Side-chain changes in a minibinder against Crp

The starting design is a helical minibinder of 90 residues that lays its second and third helices against a mostly helical face of the DNA-binding transcriptional dual regulator Crp from Chloroflexota. Every structure and binding outcome here is computed, and none has been measured.

Target sequence, possibly a single domain: MHLEKCKDVLRSGTLFRDLNEIYLDLVLMVCEEVTYSAGEVIFRQGDPGDALYIIASGAVDIVLEPNQAADPPLVIASLEQYATFGETILIEEGHRTATARCRVPTTLLRVPGERMVQLTNDYPEIGFCIMRSMAAELTQKLNLANMNLRAHMSAAASPVPE

Starting binder: DDDDDDDDDDKEKYRKILKKIEKKNDEYVEELEKIKKKGDEDAYDKAVKKVYKEAWDRIDKYKDEVSYHNFTALKKKGYKQLVIKIRALN

Backbone model:
């Protein structure tokens, strides 16, 4: 993917879109392009978080692995072009809470977490813009989760017959 | 000789290191300009990505040669200057 296309992906993504052009170039400095085939796993639930990702093209399913091996995995989100995932590494070190799997051939921008944290510390203006955008994105994800929980509680009041 | 004295304070070390960073940034930009003039856009894009990685790693290795405060200033000026100069090529 050409550098100008990479920069367009950063501009179009929710996490970096409020950055000015110089700050976008600084983020581009630490990015890498990675590609996956359909069905490939980007990271598994329980893996140490080491990067965040932006979808340049393709689609990624966010999957909760079952507690019991007989149960099917639960797709909790289907992410499309320009969506960001794995961004919680910017808040706290930790392990992935879900599996990320490519539904189709997918090209990602990978942002190493250590370098992104260094960059936000060196340029507080970048850090502020990113944290504000991330807070908005996480709030939206929480609202969707609350709506799904409400729907589940409604379905539980009228259980599906075996 | 006086400018290369080991008795230099943190500020003098900062200035010497910044000059080295700026000189290397100029060398990177000169090489990128030569590659850009050849007209191979893929080669140029790969060269820019390589320069970004090399510059980040090179500046980071000065971490313990100055105070934390001045190392942060080195990174801030060094990275920003490089991206501005590369942007000017385009």
């Amino acid at each position: 993917m050409h550098l100008e296309k990479c920069k367009d992906v950063l501009r179009s993504g929710t996490l970096f879109r409020d950055l000015n052009e110089i700050y976008l170039d600084l983020v581009l400095m630490v990015c890498e392009e990675v590609t996956y085939s359909a069905g490939e796993v980007i990271f598994r639930q329980g893996d140490p978080g080491d990067a965040l990702y932006i979808i340049a093209s393709g689609a990624v399913d966010i999957v909760l692995e079952p507690n019991q091996a007989a149960d099917p995995p639960l797709v909790i989100a289907s992410l499309e072009q320009y969506a960001t995932f794995g961004e919680t590494i910017l808040i706290e070190e930790g392990h992935r809470t879900a599996t990320a799997r490519c539904r189709v051939p997918t090209t990602l921008l990978r942002v190493p977490g250590e370098r992104m944290v260094q960059l936000t510390n060196d340029y507080p203006e970048i850090g502020f813009c990113i944290m504000r955008s991330m807070a908005a994105e996480l709030t939206q994800k929480l609202n969707l989760a609350n709506m799904n929980l409400r729907a589940h509680m409604s379905a539980a009041a009228s259980p599906v017959p075996e | 000789d006086d400018d290369d004295d080991d008795d230099d304070d943190d500020k003098e070390k900062y200035r010497k290191i910044l000059k080295k960073i700026e000189k290397k940034n100029d060398e990177y930009v000169e090489e990128l300009e030569k590659i850009k003039k050849k007209g191979d856009e893929d080669a140029y894009d790969k060269a820019v990505k390589k320069v970004y990685k090399e510059a980040w790693d090179r500046i980071d290795k000065y971490k313990d040669e100055v105070s934390y405060h001045n190392f942060t200033a080195l990174k801030k000026k060094g990275y920003k200057q490089l991206v501005i100069k590369i942007r000017a090529l385009n």

Binder helix 2 runs from the target's Leu3, past Met29, to Arg115. Helix 3 meets the target's Asp122 and Tyr123, passes Met29 as well, and reaches the acidic pair Glu21 and Asp25. Each trial makes a change to the baseline, meaning the best design so far, and is compared with it.

Trial 1 makes D45K in helix 2, where the aspartate hydrogen-bonds to the target's His2 and the backbone of Leu3. Predicted affinity is lower. Lysine lies against the target's first three residues but makes neither bond, probably because it cannot accept hydrogen bonds as a carboxylate does.

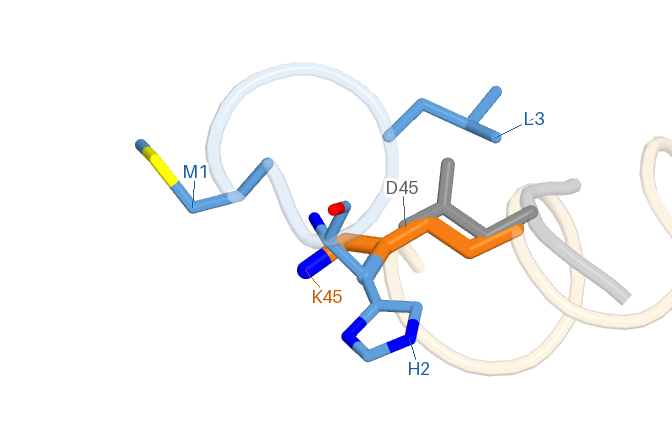
D45K beside target Met1, His2 and Leu3, with the old side chain gray, the new one orange and target residues blue. Only one of the repeated predictions is pictured each time, with dashes for its possible hydrogen bonds; a bond that most other predictions lack is treated as absent in the text.

Trial 2, K75Y, replaces a helix 3 lysine that forms a salt bridge with the target's Asp122. Predicted affinity is much lower. The variant cannot be placed reliably, so loss of the charge pair is only a plausible cause.

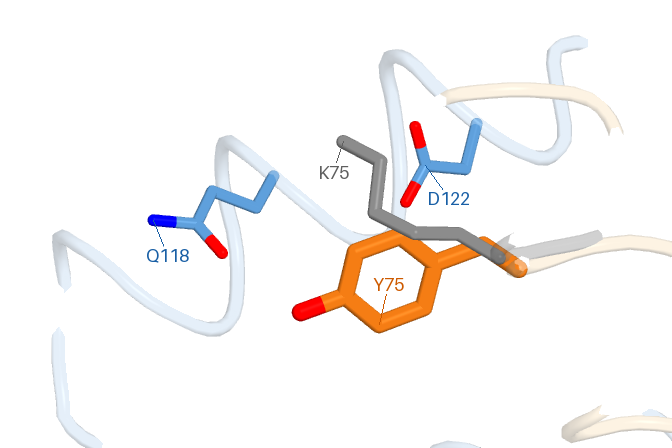
K75Y laid onto the baseline's pose, with target Gln118 and Asp122.

Near the end of helix 3, Arg87 pairs with the target's Glu21 and Asp25, although it also sits near the target's positive Lys7. Trial 3 makes R87Q, and predicted affinity comes out far lower. Glutamine hydrogen-bonds to Asp25, but both salt bridges are gone. They apparently outweigh any repulsion from Lys7.

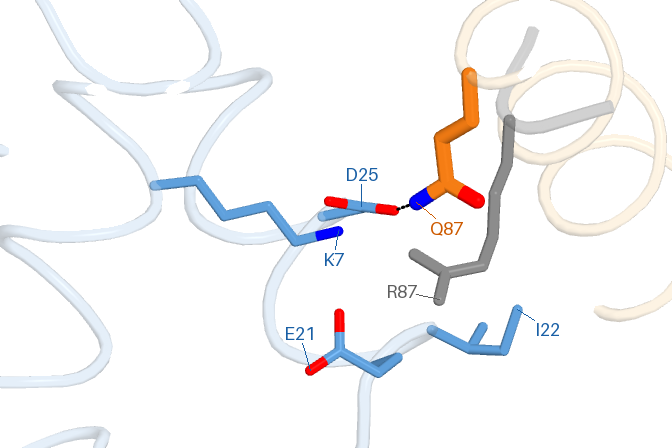
R87Q with target Lys7, Glu21, Ile22 and Asp25.

Trial 4 is K49F, at a helix 2 lysine that touches the target's Leu3 and hydrogen-bonds to the backbone of Met1. Predicted affinity is higher, and the change joins the baseline. Phenylalanine rests against the target's Leu3, Cys6 and Leu28. Covering this nonpolar patch with a ring probably more than repays the lost hydrogen bond.

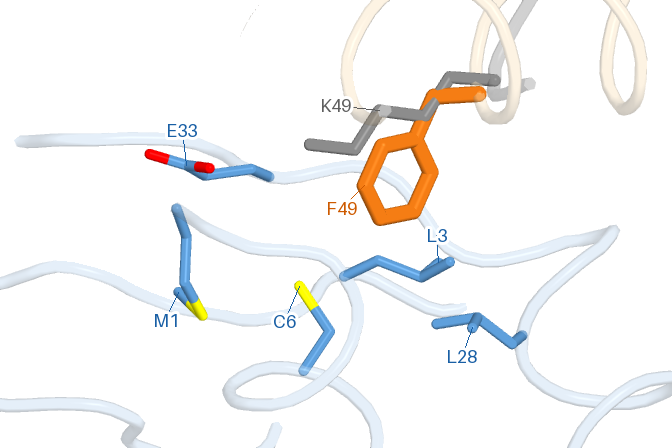
K49F with target Met1, Leu3, Cys6, Leu28 and Glu33.

In trial 5, W56Y alters the helix 2 tryptophan that spans the target's Met29, Val30, Arg115, Gln118 and Leu119. The result is a much lower predicted affinity. Tyrosine reaches only Val30 and Arg115, which suggests that a single ring is too small for this surface.

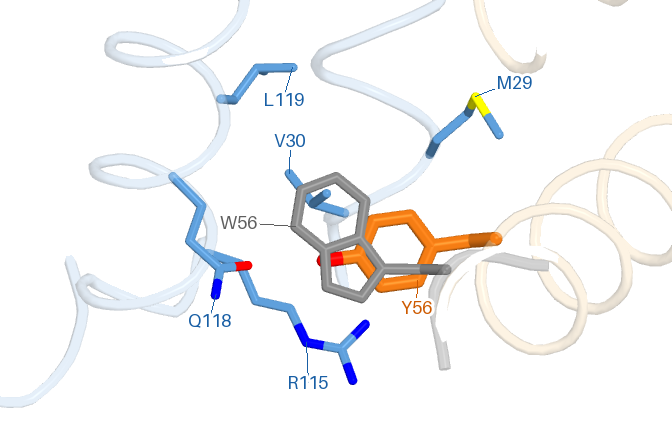
W56Y with target Met29, Val30, Arg115, Gln118 and Leu119.

Trial 6 makes T72R in helix 3, where threonine only grazes the target's Asp122. Predicted affinity is about the same, and the baseline keeps threonine. Arginine adds a salt bridge to Asp122 and a hydrogen bond to the backbone of target Asn121. The cost of ordering a long side chain and displacing its water may cancel the gain.

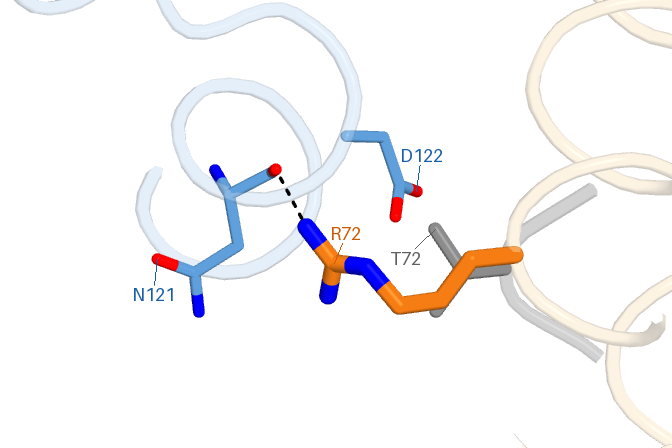
T72R with target Asn121 and Asp122.

A turn further along, binder Lys76 lies against the target's Asp122 and Tyr123, and its backbone hydrogen-bonds to the tyrosine. With K76F in trial 7, predicted affinity is far lower. Phenylalanine keeps both interactions with Tyr123 but loses touch with Asp122. This acidic neighborhood seems to prefer a flexible, positive side chain.

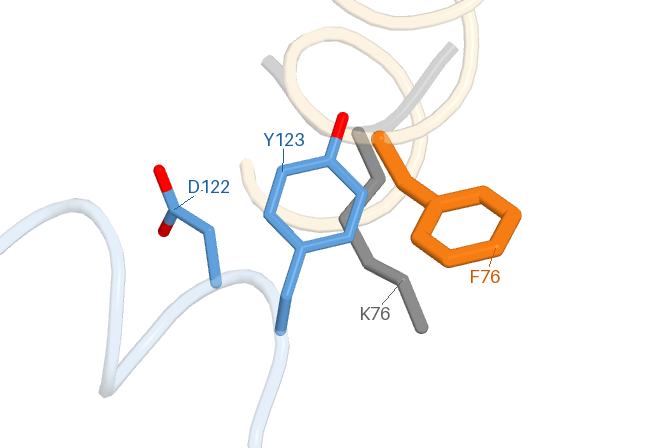
K76F with target Asp122 and Tyr123.

Trial 8, V83A, shortens a helix 3 valine that sits against the target's Asp25 and Leu26. Predicted affinity is much lower. Alanine scarcely reaches either residue and probably leaves a gap, for which a contact gained between binder Ile84 and target Ile22 does not compensate.

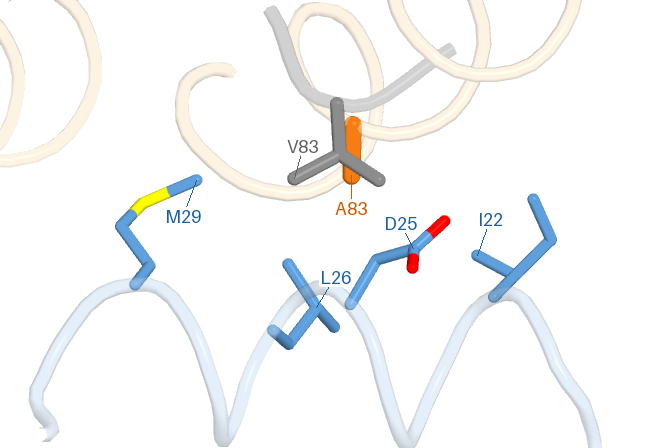
V83A with target Ile22, Asp25, Leu26 and Met29.

Trial 9 makes Y52L in helix 2, where the tyrosine rests on the target's Leu28 and Met29. The variant has far lower predicted affinity and no dependable modelled position. Leucine is also hydrophobic, so the ring's size or flat shape may be what matters.

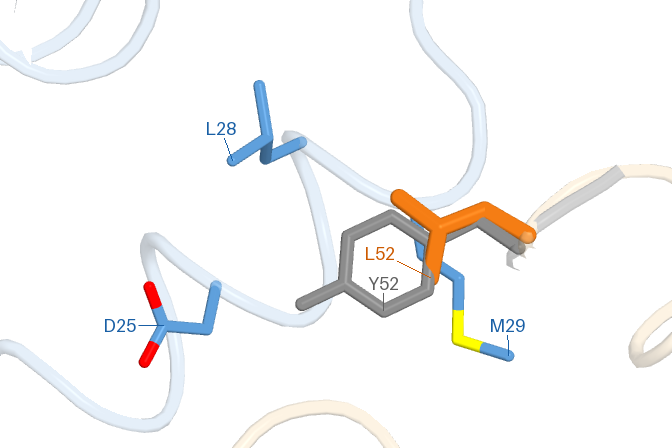
Y52L with target Asp25, Leu28 and Met29.

Trial 10 returns to the valine over the target's Asp25 and Leu26, now with V83L. Predicted affinity is much lower. Leucine keeps both contacts and adds target Met29, but binder Lys80 leaves target Ile22 and binder Arg87 loses its salt bridge to Glu21. The extra bulk may shift its neighbors. Taken with alanine, this suggests a space fitted to valine.

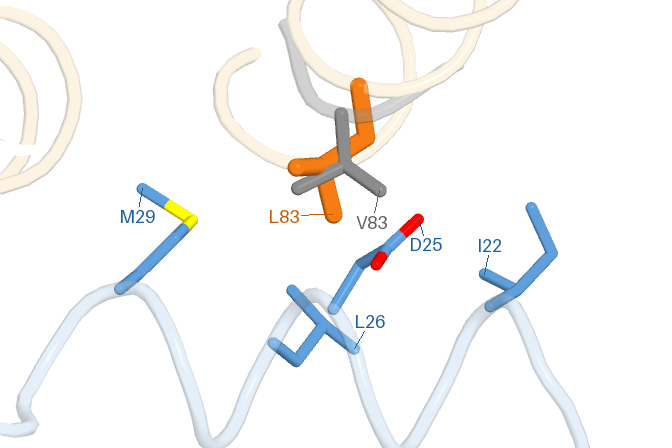
V83L with target Ile22, Asp25, Leu26 and Met29.

Asp57 in binder helix 2 forms a salt bridge with the target's Arg115, and trial 11 makes D57W. Predicted affinity is lower. Tryptophan can stack on arginine, but here it hardly meets it, and binder Asp45 and Tyr52 each lose some packing. Removing the charge pair is the likeliest cause.

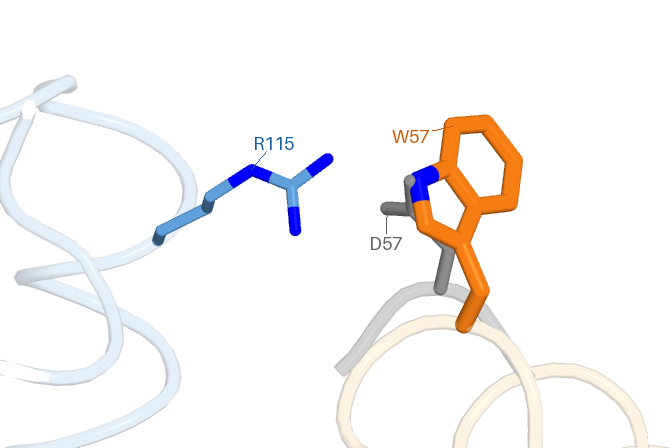
D57W with target Arg115.

Trial 12, F49Y, adds a hydroxyl to the ring that covers the target's Leu3, Cys6 and Leu28. This gives lower predicted affinity. Tyrosine retains only Leu3, although binder Glu41 and Tyr44 gain contacts near the target's amino terminus. The nonpolar patch probably accommodates the hydroxyl poorly.

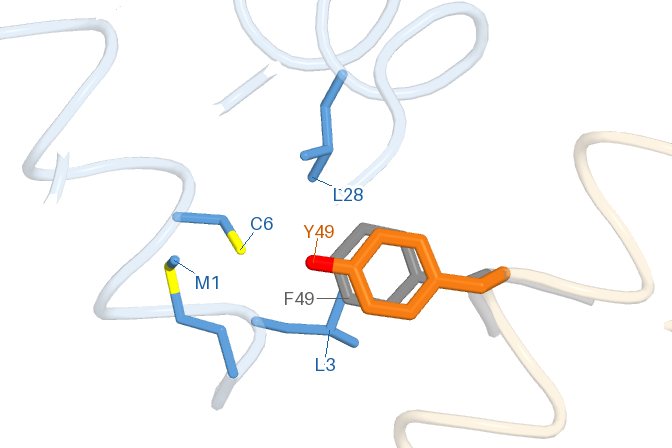
F49Y with target Met1, Leu3, Cys6 and Leu28.

Trial 13 is L82K, at a helix 3 leucine that just brushes the target's Met29. Predicted affinity is far lower. Lysine makes no consistent contact with the target, and the contacts do not explain so large an effect. Leucine may help hold the binder's own helices together.

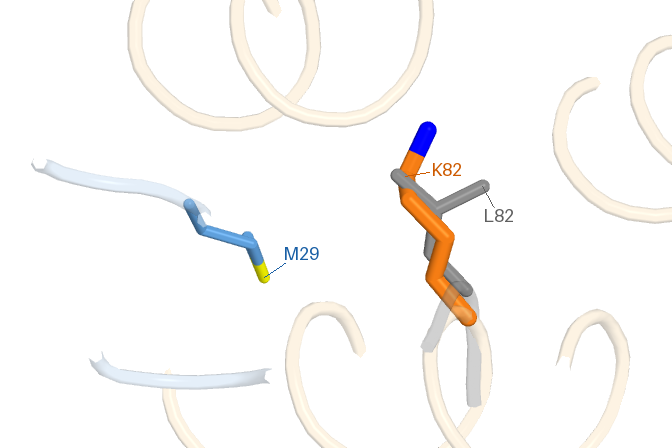
L82K with target Met29.

In trial 14, Y79A removes a helix 3 ring that lies on the target's Met29. Predicted affinity ends up much lower. Alanine still touches Met29, so the mere presence of that contact is not the explanation. The larger ring probably buries more surface or supports nearby side chains.

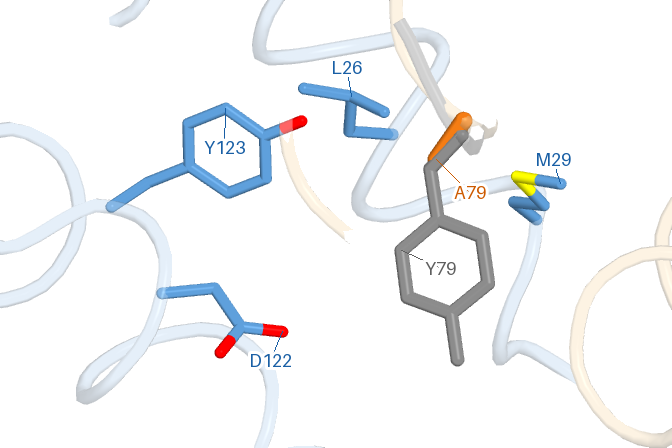
Y79A with target Leu26, Met29, Asp122 and Tyr123.

Trial 15 makes K76R, at the lysine beside the target's Asp122 and Tyr123. Predicted affinity is higher, and the change is carried forward. Arginine keeps the old contacts, adds a hydrogen bond to the backbone of Asp122 and forms a salt bridge with target Glu125. Its longer reach and several hydrogen-bond donors likely let it serve both partners.

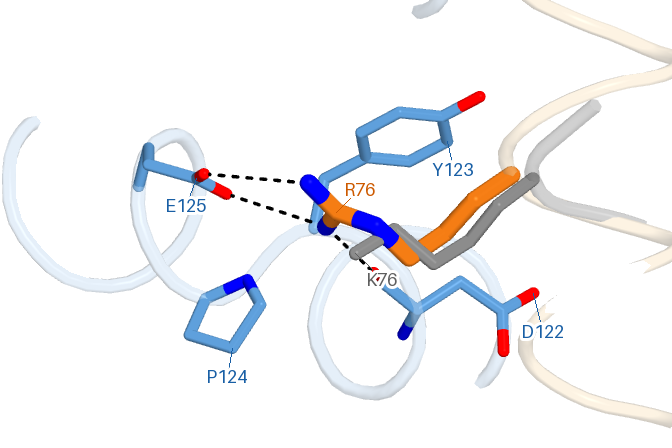
K76R with target Asp122, Tyr123, Pro124 and Glu125.

Trial 16, K75H, changes the neighboring lysine, which pairs with the target's Asp122. Predicted affinity is much lower. Histidine hydrogen-bonds to Asp122 and touches target Gln118, but the salt bridge is gone, and binder Trp56 loses target Met29. Histidine is mostly neutral, so this result and the tyrosine both point to a need for positive charge.

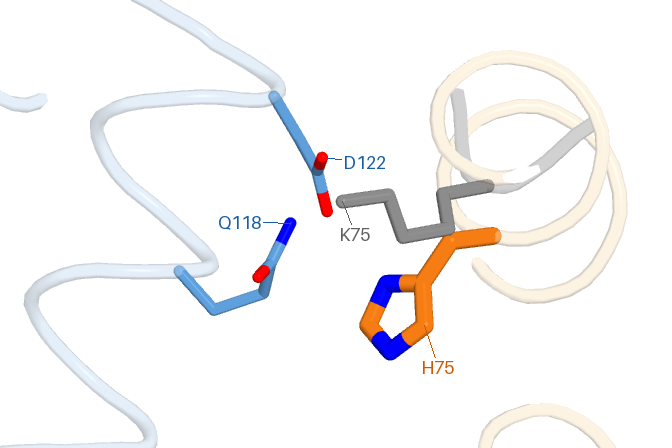
K75H with target Gln118 and Asp122.

Trial 17 makes W56E, at the tryptophan stretching from the target's Met29 and Val30 to Leu119. Predicted affinity is far lower, and no trustworthy arrangement of the complex emerges. A smaller, charged side chain presumably cannot replace the broad ring system.

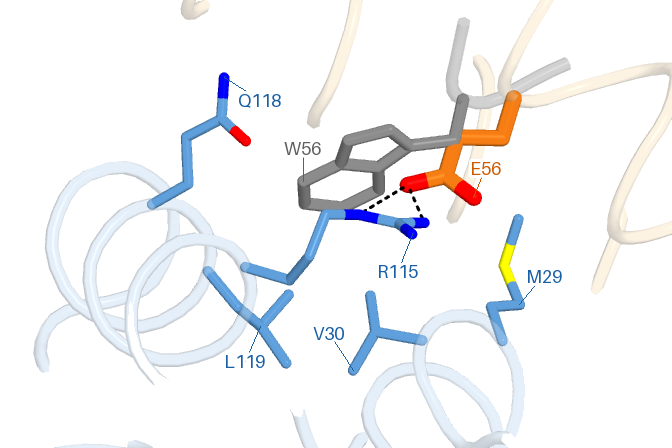
W56E with target Met29, Val30, Arg115, Gln118 and Leu119.

Trial 18, I84S, replaces a helix 3 isoleucine that touches the target's Ile22. Predicted affinity is essentially unchanged, and isoleucine stays. Serine makes only glancing contact with Ile22, suggesting that this packing contributes little.

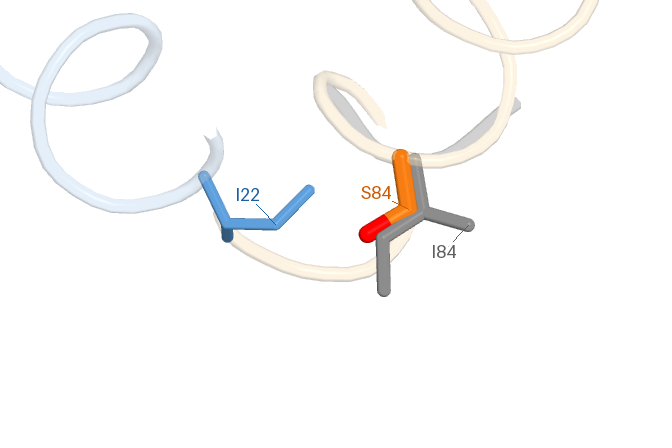
I84S with target Ile22.

The best design carries K49F and K76R. Its predicted affinity is much higher than that of the starting design, and its interface is modelled with confidence.

Final binder: DDDDDDDDDDKEKYRKILKKIEKKNDEYVEELEKIKKKGDEDAYDKAVFKVYKEAWDRIDKYKDEVSYHNFTALKRKGYKQLVIKIRALN

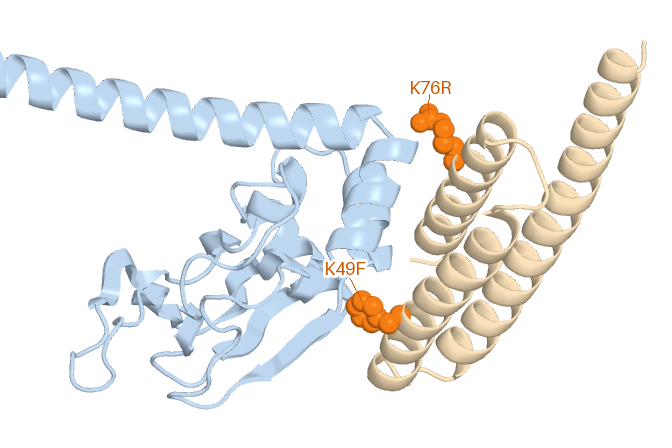
The final complex, with the target pale blue, the binder pale orange and the side chains from K49F and K76R as orange spheres.

Against this target, the predictions favor closely fitted nonpolar packing surrounded by matched charges. On binder helix 2, they favor Phe49 on the target's Leu3, Cys6 and Leu28, Tyr52 on Leu28 and Met29, and Trp56 across the surface from Met29 to Leu119. On helix 3 they favor the ring of Tyr79, a valine-sized residue at 83 and leucine at 82, despite its slight contact.

Among polar positions, the predictions favor binder Asp45 for hydrogen bonds near the target's amino terminus and Asp57 opposite target Arg115. Helix 3 does best with positive side chains facing the target's acids: Lys75 to Asp122, Arg76 to Glu125, and Arg87 to Glu21 and Asp25. Binder positions 72 and 84 appear tolerant, on the evidence of one change each. The predictions disfavor neutralizing or reversing those charges, shrinking the central aromatics, adding a hydroxyl at 49, putting lysine at 82, and making residue 83 either larger or smaller.